Nanobody contacts on the chi subunit of DNA polymerase III

The surface covered by this nanobody was mostly a long loop, together with pieces of neighbouring helices and a short strand. It presented a patch of tryptophan, phenylalanine and proline, bordered by aspartates and arginines. The target was the chi subunit of DNA polymerase III from Ponticaulis, or possibly one domain of it.

Target sequence: MACEWWFYHLQQPPLAAALAPLFEKCLERGWRVLVVSDNSAELASIDADLWKWRDDSFLPHGRDGELAERQPILLSSELANPNKSRVLVLLNGKTTETSDLPFERVMVVFEDQDQAARATARQQYSQAKKNEQSVRYFQQSSGSGWTEMKS

Starting nanobody: QVQLVETGGGLVQAGGSLRLSCVASGGTYITYRNGWFRQAPGKERDFVAGIQWDGSRSYYQDSVKGRFTISRDNAKNTVYLQMNSLKPEDTAVYYCKAAISSVSNPNRYYNVWGRGTLVTVSS

Here is the predicted structure of the unmutated complex.
Amino acid sequence: MACEWWFYHLQQPPLAAALAPLFEKCLERGWRVLVVSDNSAELASIDADLWKWRDDSFLPHGRDGELAERQPILLSSELANPNKSRVLVLLNGKTTETSDLPFERVMVVFEDQDQAARATARQQYSQAKKNEQSVRYFQQSSGSGWTEMKS
Amino acid sequence: QVQLVETGGGLVQAGGSLRLSCVASGGTYITYRNGWFRQAPGKERDFVAGIQWDGSRSYYQDSVKGRFTISRDNAKNTVYLQMNSLKPEDTAVYYCKAAISSVSNPNRYYNVWGRGTLVTVSS
């Protein structure tokens, strides 16, 4: 089954502010999330911010370790899927193969000021289009959420 | 249904200490994390402290770091908030919160709030 590829172009920090609403929607659908980054400081920052995000949003999340299989939202440095997630989130330049993935959705999240992450996201977008996969692109609007851009 | 009940609130002089307890009951569920929040009169509810269900990680609001300690006793299914060096600005209703799912449908996540316990710190 082909997965959907959704691209999120972020304009301003913090990453957790953009990600938390997306995670809420995934959990409402019963979908677990795997979030992958090669940047350990980035993962630590998101972890801390999600603890205190909002009083009406207490997102159950965790890092790699003994509890990884239990986490509804797993923040990881590895592409392994121990929490049986249906959604893969690739942060700032993290890549994966574009075909034969076990996910319902791959979310490619990249920040505007990171030129290398933007270039990598462009390449992932092009490869998903070549594979004739469903592709959507969203640009963060200042103070207003997401605007879908024509593909 | 899962219920959370806070105890240990009350009136205390500035510089004093209190220990809040949050006991969970009512059915079988999977707990992912617990937290304490507070709401001062006329203010928004604010995060205070949080802990993983196994106690491996905890997080604190900057204003309480070093004074408050969150802990969990799995045998008693109880979460604690030890509050030391209390200040008048700590006066609030304190709520415990849990992020859980049912054992029968573990992919359905939700939050449960306690009823709150009042802490008053007099100057």

All structures and binding effects described here were computed, not measured. Residues are numbered sequentially along each chain, without an antibody numbering scheme, and every swap refers to the binder.

At the start, CDR1 lay across the target's W51, F58 and P60, while CDR2 reached its A48, L67 and R70. CDR3 touched the target's F58 and the area around L27 and R32, and the framework's F37, R45 and W113 gathered around the target's D55.

The first round combined D54P and Y109G. The binder's D54 had rested on the target's L67, while Y109 lay against L27 and P72 and hydrogen-bonded to R32. Under this variant, interaction with the target was predicted to be disfavoured. No reliable pose emerged, so the new contacts were unknown. Losing the tyrosine ring or constraining CDR2 with proline could each have been responsible.

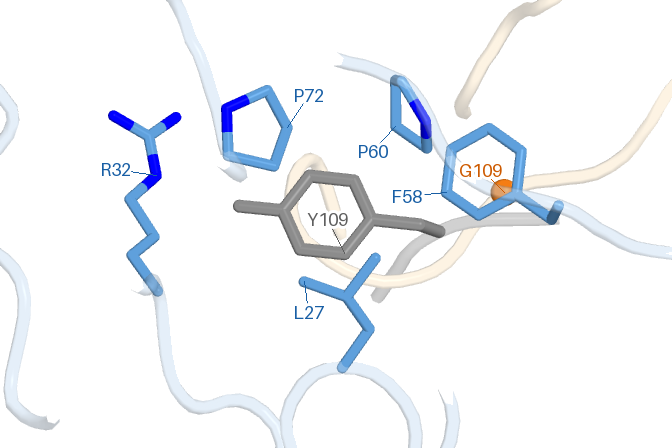
Y109G beside the target's L27, R32 and P72, with the old side chain gray, the new one orange and target residues blue. These views use one predicted model apiece and draw its polar contacts as dashes; the description keeps to bonds found in a majority of the models.

The second round made T31A, A99L and N107R. The backbone of T31 had hydrogen-bonded to the target's R70, A99 touched its F58, and N107 its G30. With these swaps, predicted affinity fell sharply. The complex could not be placed with confidence. Leucine may have crowded the target's F58, or the new arginine may have been repelled by its R32.

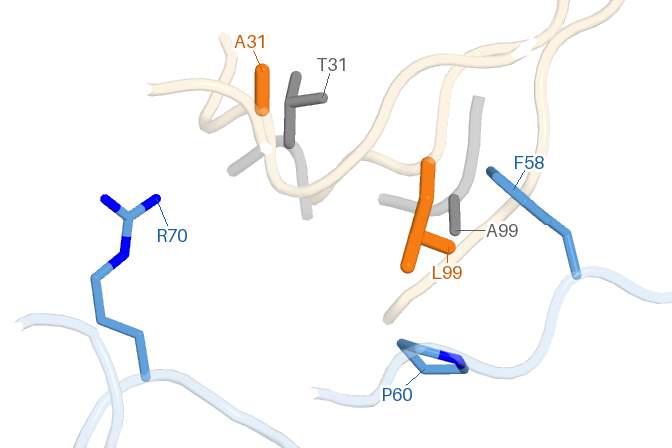
A99L and T31A with the target's F58, P60 and R70.

Next came R33M and S101E. The binder's R33 had lain on the target's W51, F58, P60 and H61, hydrogen-bonding to the last, while S101 had no lasting contact. According to the model, the pair greatly increased binding, and it became the best design so far. M33 kept that packing and added the target's L59, while E101 just reached its R32. The binder also gained a hydrogen bond from Y32 to the target's R32, a salt bridge from R45 to D55, and contact between Q52 and W51. Methionine probably suited the greasy patch better than a charged arginine, although the glutamate may have contributed.

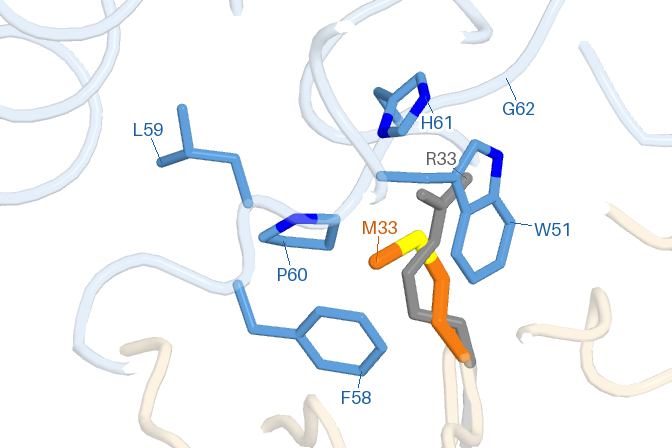
R33M among the target's W51, F58, L59, P60 and H61.

Round four introduced I51F, K97Y and A98F. The binder's I51 and A98 had only grazed the target's W51 and F58, respectively, but K97 lay on F58 and hydrogen-bonded to the D55 backbone. The modelled interaction was strongly disfavoured. Y97 kept only the ring contact, F98 had no stable partner, and the binder's R45 and W113 lost their salt bridge and packing, respectively, with D55. Three added rings may have distorted the face that held this loop.

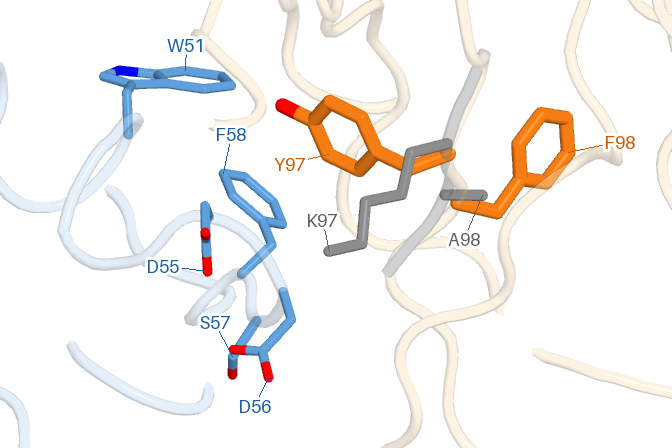
K97Y and A98F near the target's D55, S57 and F58.

Round five paired N34A with S58T. The binder's N34 had brushed the target's W51 and F58, and S58 had no steady partner. Predicted affinity slipped. Neither position changed its own contacts, yet the binder's Y32 lost its bond to the target's R32, and W53 left L67 and R70. That suggested an indirect effect on the shape of the binder's loops.

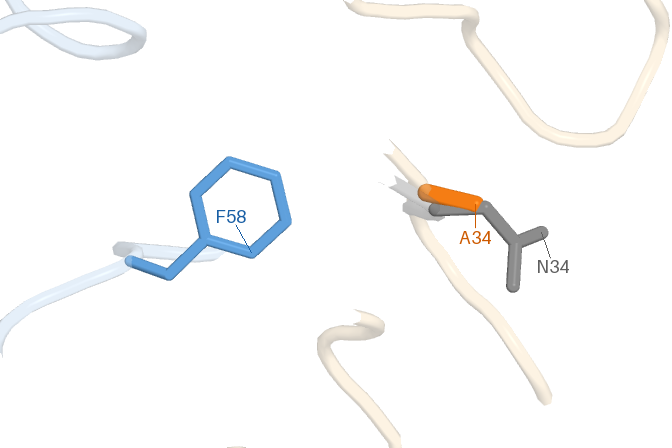
N34A beside the target's F58.

In round six the swaps were M33T, W53Y and N107Q. M33 had covered the target's hydrophobic patch, the binder's W53 had touched L67 and R70, and N107 had touched G30. The model indicated a large decrease in binding. T33 reached only the target's W51 and Y53 only R70, while Q107 stayed on G30. The binder's R45 and K97 also lost their bonds to D55. Threonine was probably too small for the patch, though the smaller ring at 53 could also have mattered.

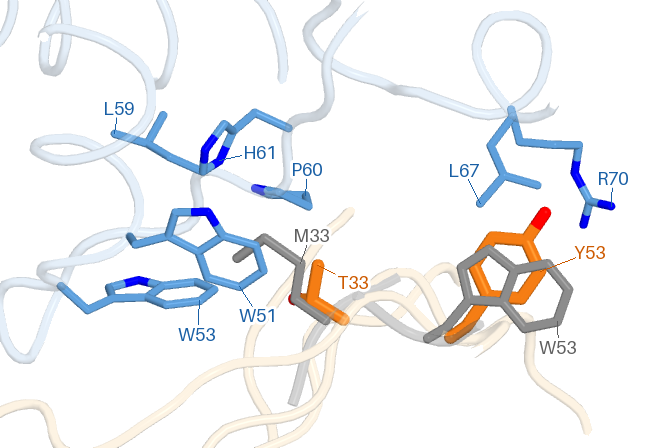
M33T and W53Y with the target's W51, P60, H61, L67 and R70.

Round seven brought T28S, M33I and Q52L. T28 had no regular contact, M33 spanned the patch, and Q52 touched the target's W51 and hydrogen-bonded to its H61 backbone. Interaction was predicted to be less favourable. I33 held the target's W51, F58 and P60 but not L59 or H61, and the binder's R45 lost its salt bridge. L52 still touched W51, but its side chain could not hydrogen-bond, a plausible source of the loss.

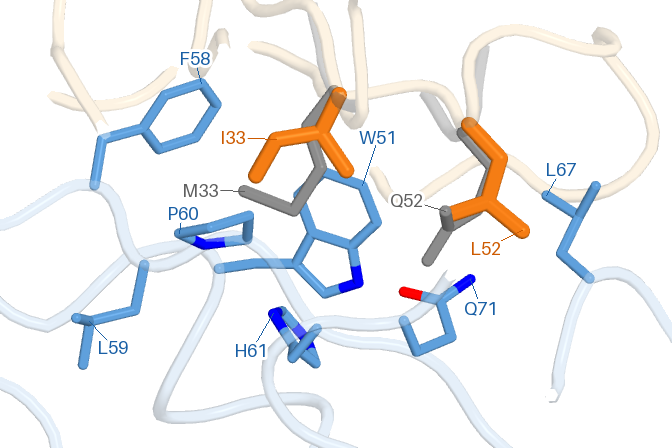
M33I and Q52L with the target's W51, F58, P60 and H61.

Round eight tried M33Q, Q52K and Y110I. The first two positions had shared the target's W51 and H61, whereas Y110 had no persistent contact. Computed affinity dropped steeply. Q33 hydrogen-bonded to the backbone of the target's L59 and H61, and the binder's K52 to H61 and Q71, but the R45 salt bridge disappeared. The new bonds perhaps failed to repay the cost of taking polar groups out of water beside a hydrophobic patch.

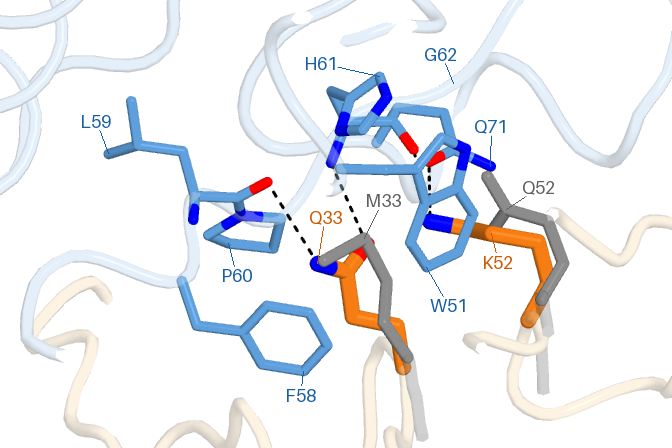
M33Q and Q52K near the target's W51, L59, H61 and Q71.

Round nine made I30N and M33L, where I30 had skimmed the target's R70 and M33 had sat on the patch. According to the model, binding was essentially unaffected, and the methionine design was kept. N30 remained peripheral, while L33 covered the target's W51, F58 and P60. Another sizeable hydrophobic side chain apparently served here, even without reaching L59 and H61.

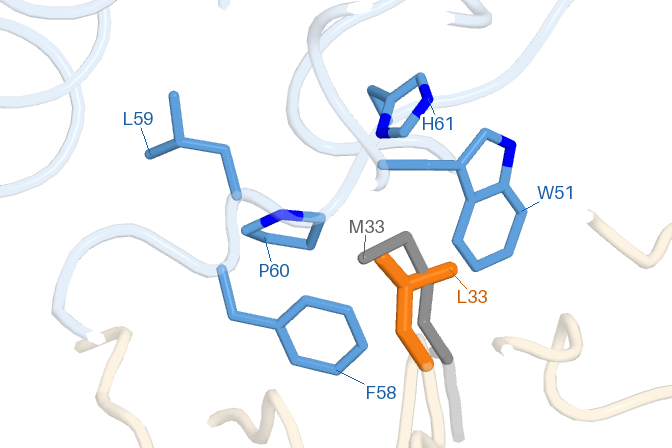
M33L against the target's W51, F58 and P60.

Round ten combined G35W and W53L. G35 had barely reached the target's F58, and the binder's W53 had rested on L67 and R70. The predicted interaction was heavily disfavoured. W35 packed against the target's W51 and hydrogen-bonded to its backbone, while L53 kept only L67. However, the binder's M33 and F37 lost F58, and F47 lost W51. The inserted ring seemed to have displaced established packing.

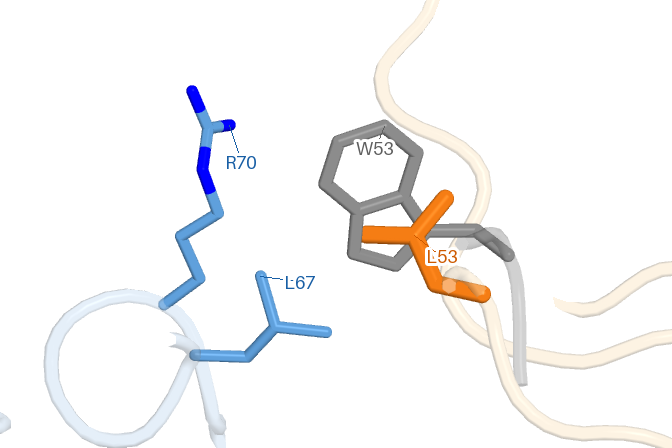
W53L beside the target's L67 and R70.

Round eleven made Y32W, G35M and G50N. The binder's Y32 had bonded to the target's R32 and lain on P60 and P72, while the glycines lightly touched F58 and W51, respectively. Predicted affinity fell a long way. There was no trustworthy pose to inspect, but all three swaps added bulk, so crowding was a reasonable guess.

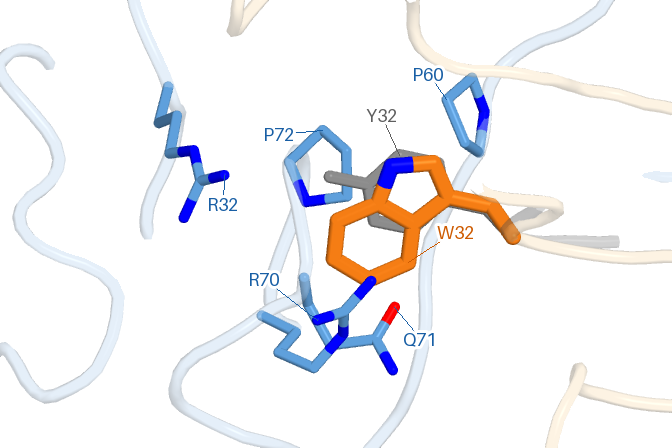
Y32W with the target's R32, P60 and P72.

Round twelve introduced T31W, M33I and N105S. T31 had by then only grazed the target's R70, M33 covered the patch, and N105 had no steady contact. The model showed increased binding, and this became the best design so far. The W31 backbone hydrogen-bonded to the target's R70, and I33 packed on W51, F58 and P60. The binder's Y32 gained contact with R70, and Q52 a bond to Q71. Since M33I had also appeared in a weaker variant, the gain may have come from a better seated CDR1, but no swap was isolated.

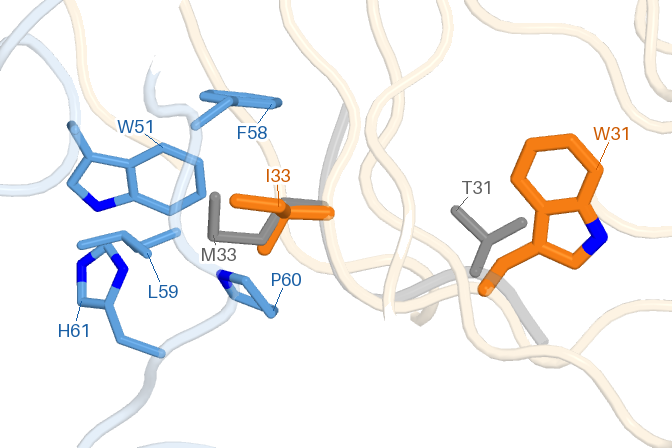
M33I and T31W with the target's W51, F58 and P60.

From that design, round thirteen made Y59F and N107G. The binder's Y59 had touched the target's A48 and W51, and N107 its G30. The modelled interaction was little affected, so neither swap was kept. F59 retained both contacts and added the target's K52, while G107 only brushed L27 and G30. The tyrosine hydroxyl and the asparagine side chain both looked dispensable.

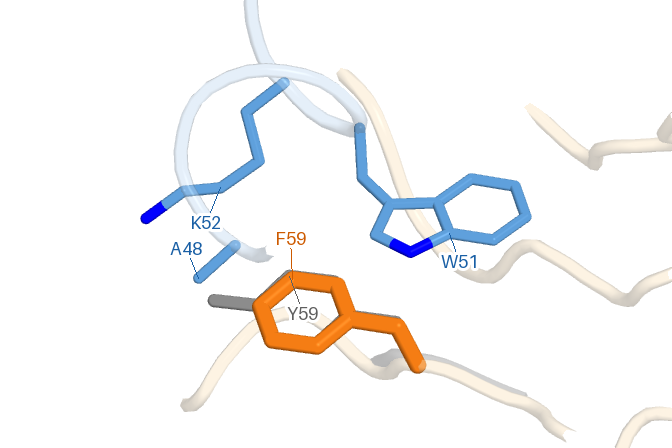
Y59F beside the target's A48, W51 and K52.

Round fourteen paired Y32D with I33S. The binder's Y32 had contacted the target's R32, P60, R70 and P72, and I33 its W51, F58 and P60. Predicted affinity declined sharply. D32 kept only P60 and S33 only W51, and the binder's R45 and K97 lost their bonds to D55. Two small polar residues probably left too much hydrophobic surface uncovered, with no salt bridge from the aspartate to compensate.

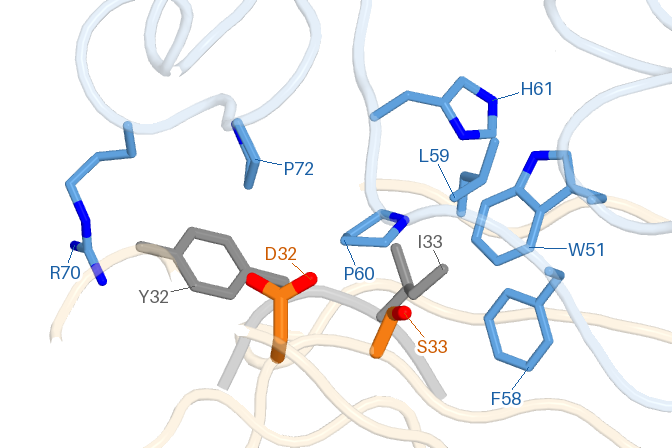
Y32D and I33S with the target's W51, F58, P60, R70 and P72.

Round fifteen made G35P and G50P, at glycines that had scarcely touched the target's F58 and W51, respectively. According to the model, binding decreased greatly. Each proline packed on its nearby ring, but the binder's W31 lost its bond to the target's R70, and Y32 lost its R32 bond and P60 contact. The prolines likely strained the strands supporting the loops.

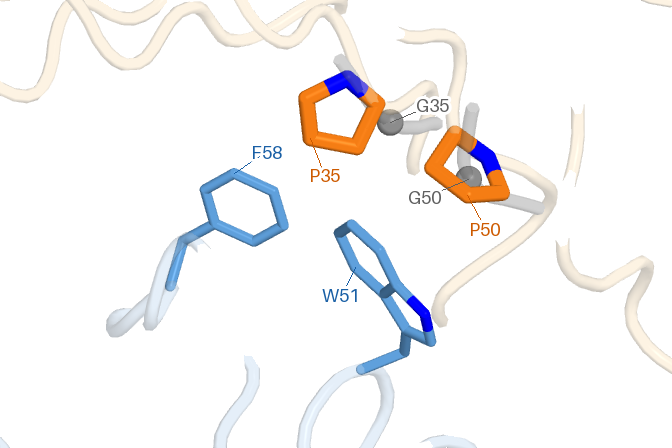
G35P and G50P beside the target's W51 and F58.

Round sixteen combined I30S, Y32F and N34A. I30 and N34 had made only glancing contacts, whereas the binder's Y32 packed broadly and bonded to the target's R32. Interaction was predicted to be disfavoured. F32 kept the target's P60, R70 and P72 but lacked the hydroxyl for that bond, and the binder's W31 and W53 lost their bond and packing with R70. The hydroxyl may have mattered, though N34A had also featured in an earlier decline.

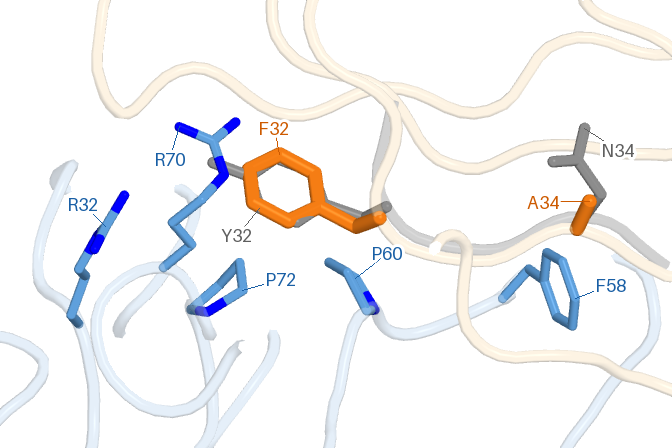
Y32F and N34A with the target's R32, F58, P60, R70 and P72.

Round seventeen made K97E and N111I. Both old residues had lain on the target's F58, with K97 bonded to the D55 backbone and N111 to that of F58. Computed affinity fell markedly. The packing survived, but both hydrogen bonds and the binder's R45 salt bridge went. Glutamate was probably unwelcome beside this acidic loop, and isoleucine offered no polar group for its backbone.

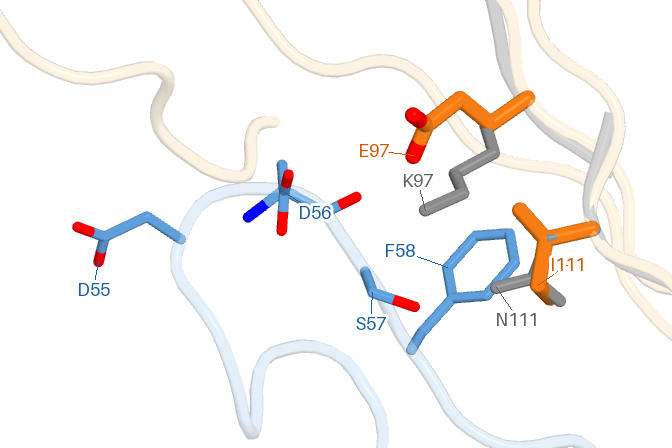
K97E and N111I near the target's D55, D56, S57 and F58.

Round eighteen tried N34I, S56N and N107Q. N34 had brushed the target's W51 and F58, S56 had no regular partner, and N107 touched G30. The model left binding about the same, and the swaps were not kept. The new residues added no contacts of their own. The binder's D54 gained a salt bridge to the target's R70 while Q52 lost its bonds to H61 and Q71, changes that may have offset each other.

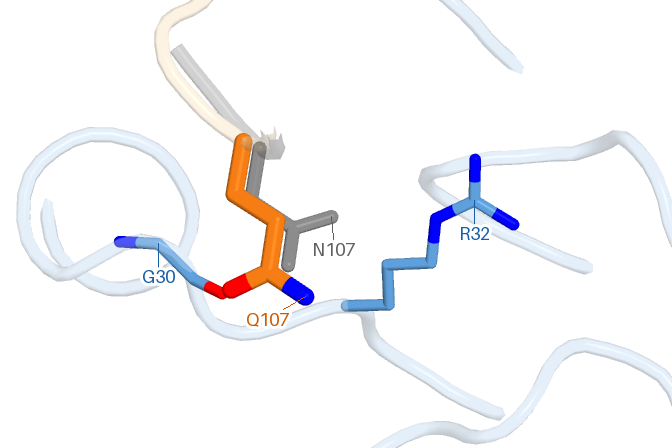
N107Q beside the target's G30 and R32.

The best design overall was the one from round twelve, carrying T31W, R33I, S101E and N105S. It had a confidently modelled interface and was predicted to bind far better than the start.

Final nanobody: QVQLVETGGGLVQAGGSLRLSCVASGGTYIWYINGWFRQAPGKERDFVAGIQWDGSRSYYQDSVKGRFTISRDNAKNTVYLQMNSLKPEDTAVYYCKAAIESVSSPNRYYNVWGRGTLVTVSS

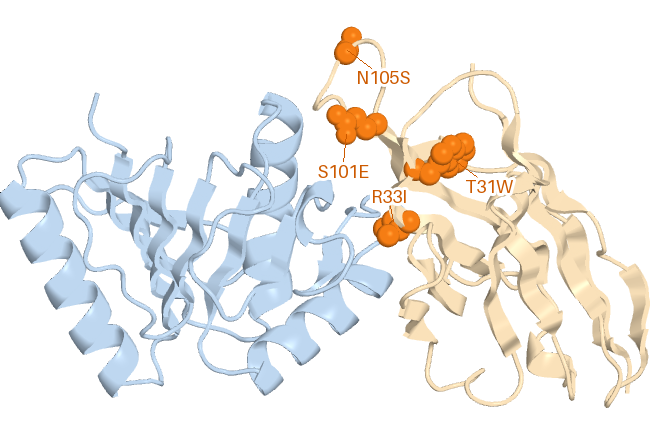
The final complex, with the target pale blue, the binder pale orange and side chains that differ from the start as orange spheres.

Although swaps always came in groups, the predictions favoured a sizeable hydrophobic residue at binder position 33, whether methionine, leucine or isoleucine, over the target's W51, F58 and P60. They favoured tyrosines at 32 and 109, packing on the target's prolines and bonding to its R32, where the binder's E101 added a salt bridge in the final model. The target's R70 was met by the backbone of W31 and the ring of W53, and its H61 and Q71 by the polar Q52.

Along the target's D55 to F58 loop, the predictions favoured the binder's positively charged R45 and K97, a hydrogen-bonding N111, and packing from F37 and W113. Position 59 accepted either tyrosine or phenylalanine, and 107 tolerated glycine or glutamine. The changes to avoid, on these models, were small or polar residues at 33, bulk or proline at glycines 35 and 50, and any swap that gave up the bonds to the target's D55.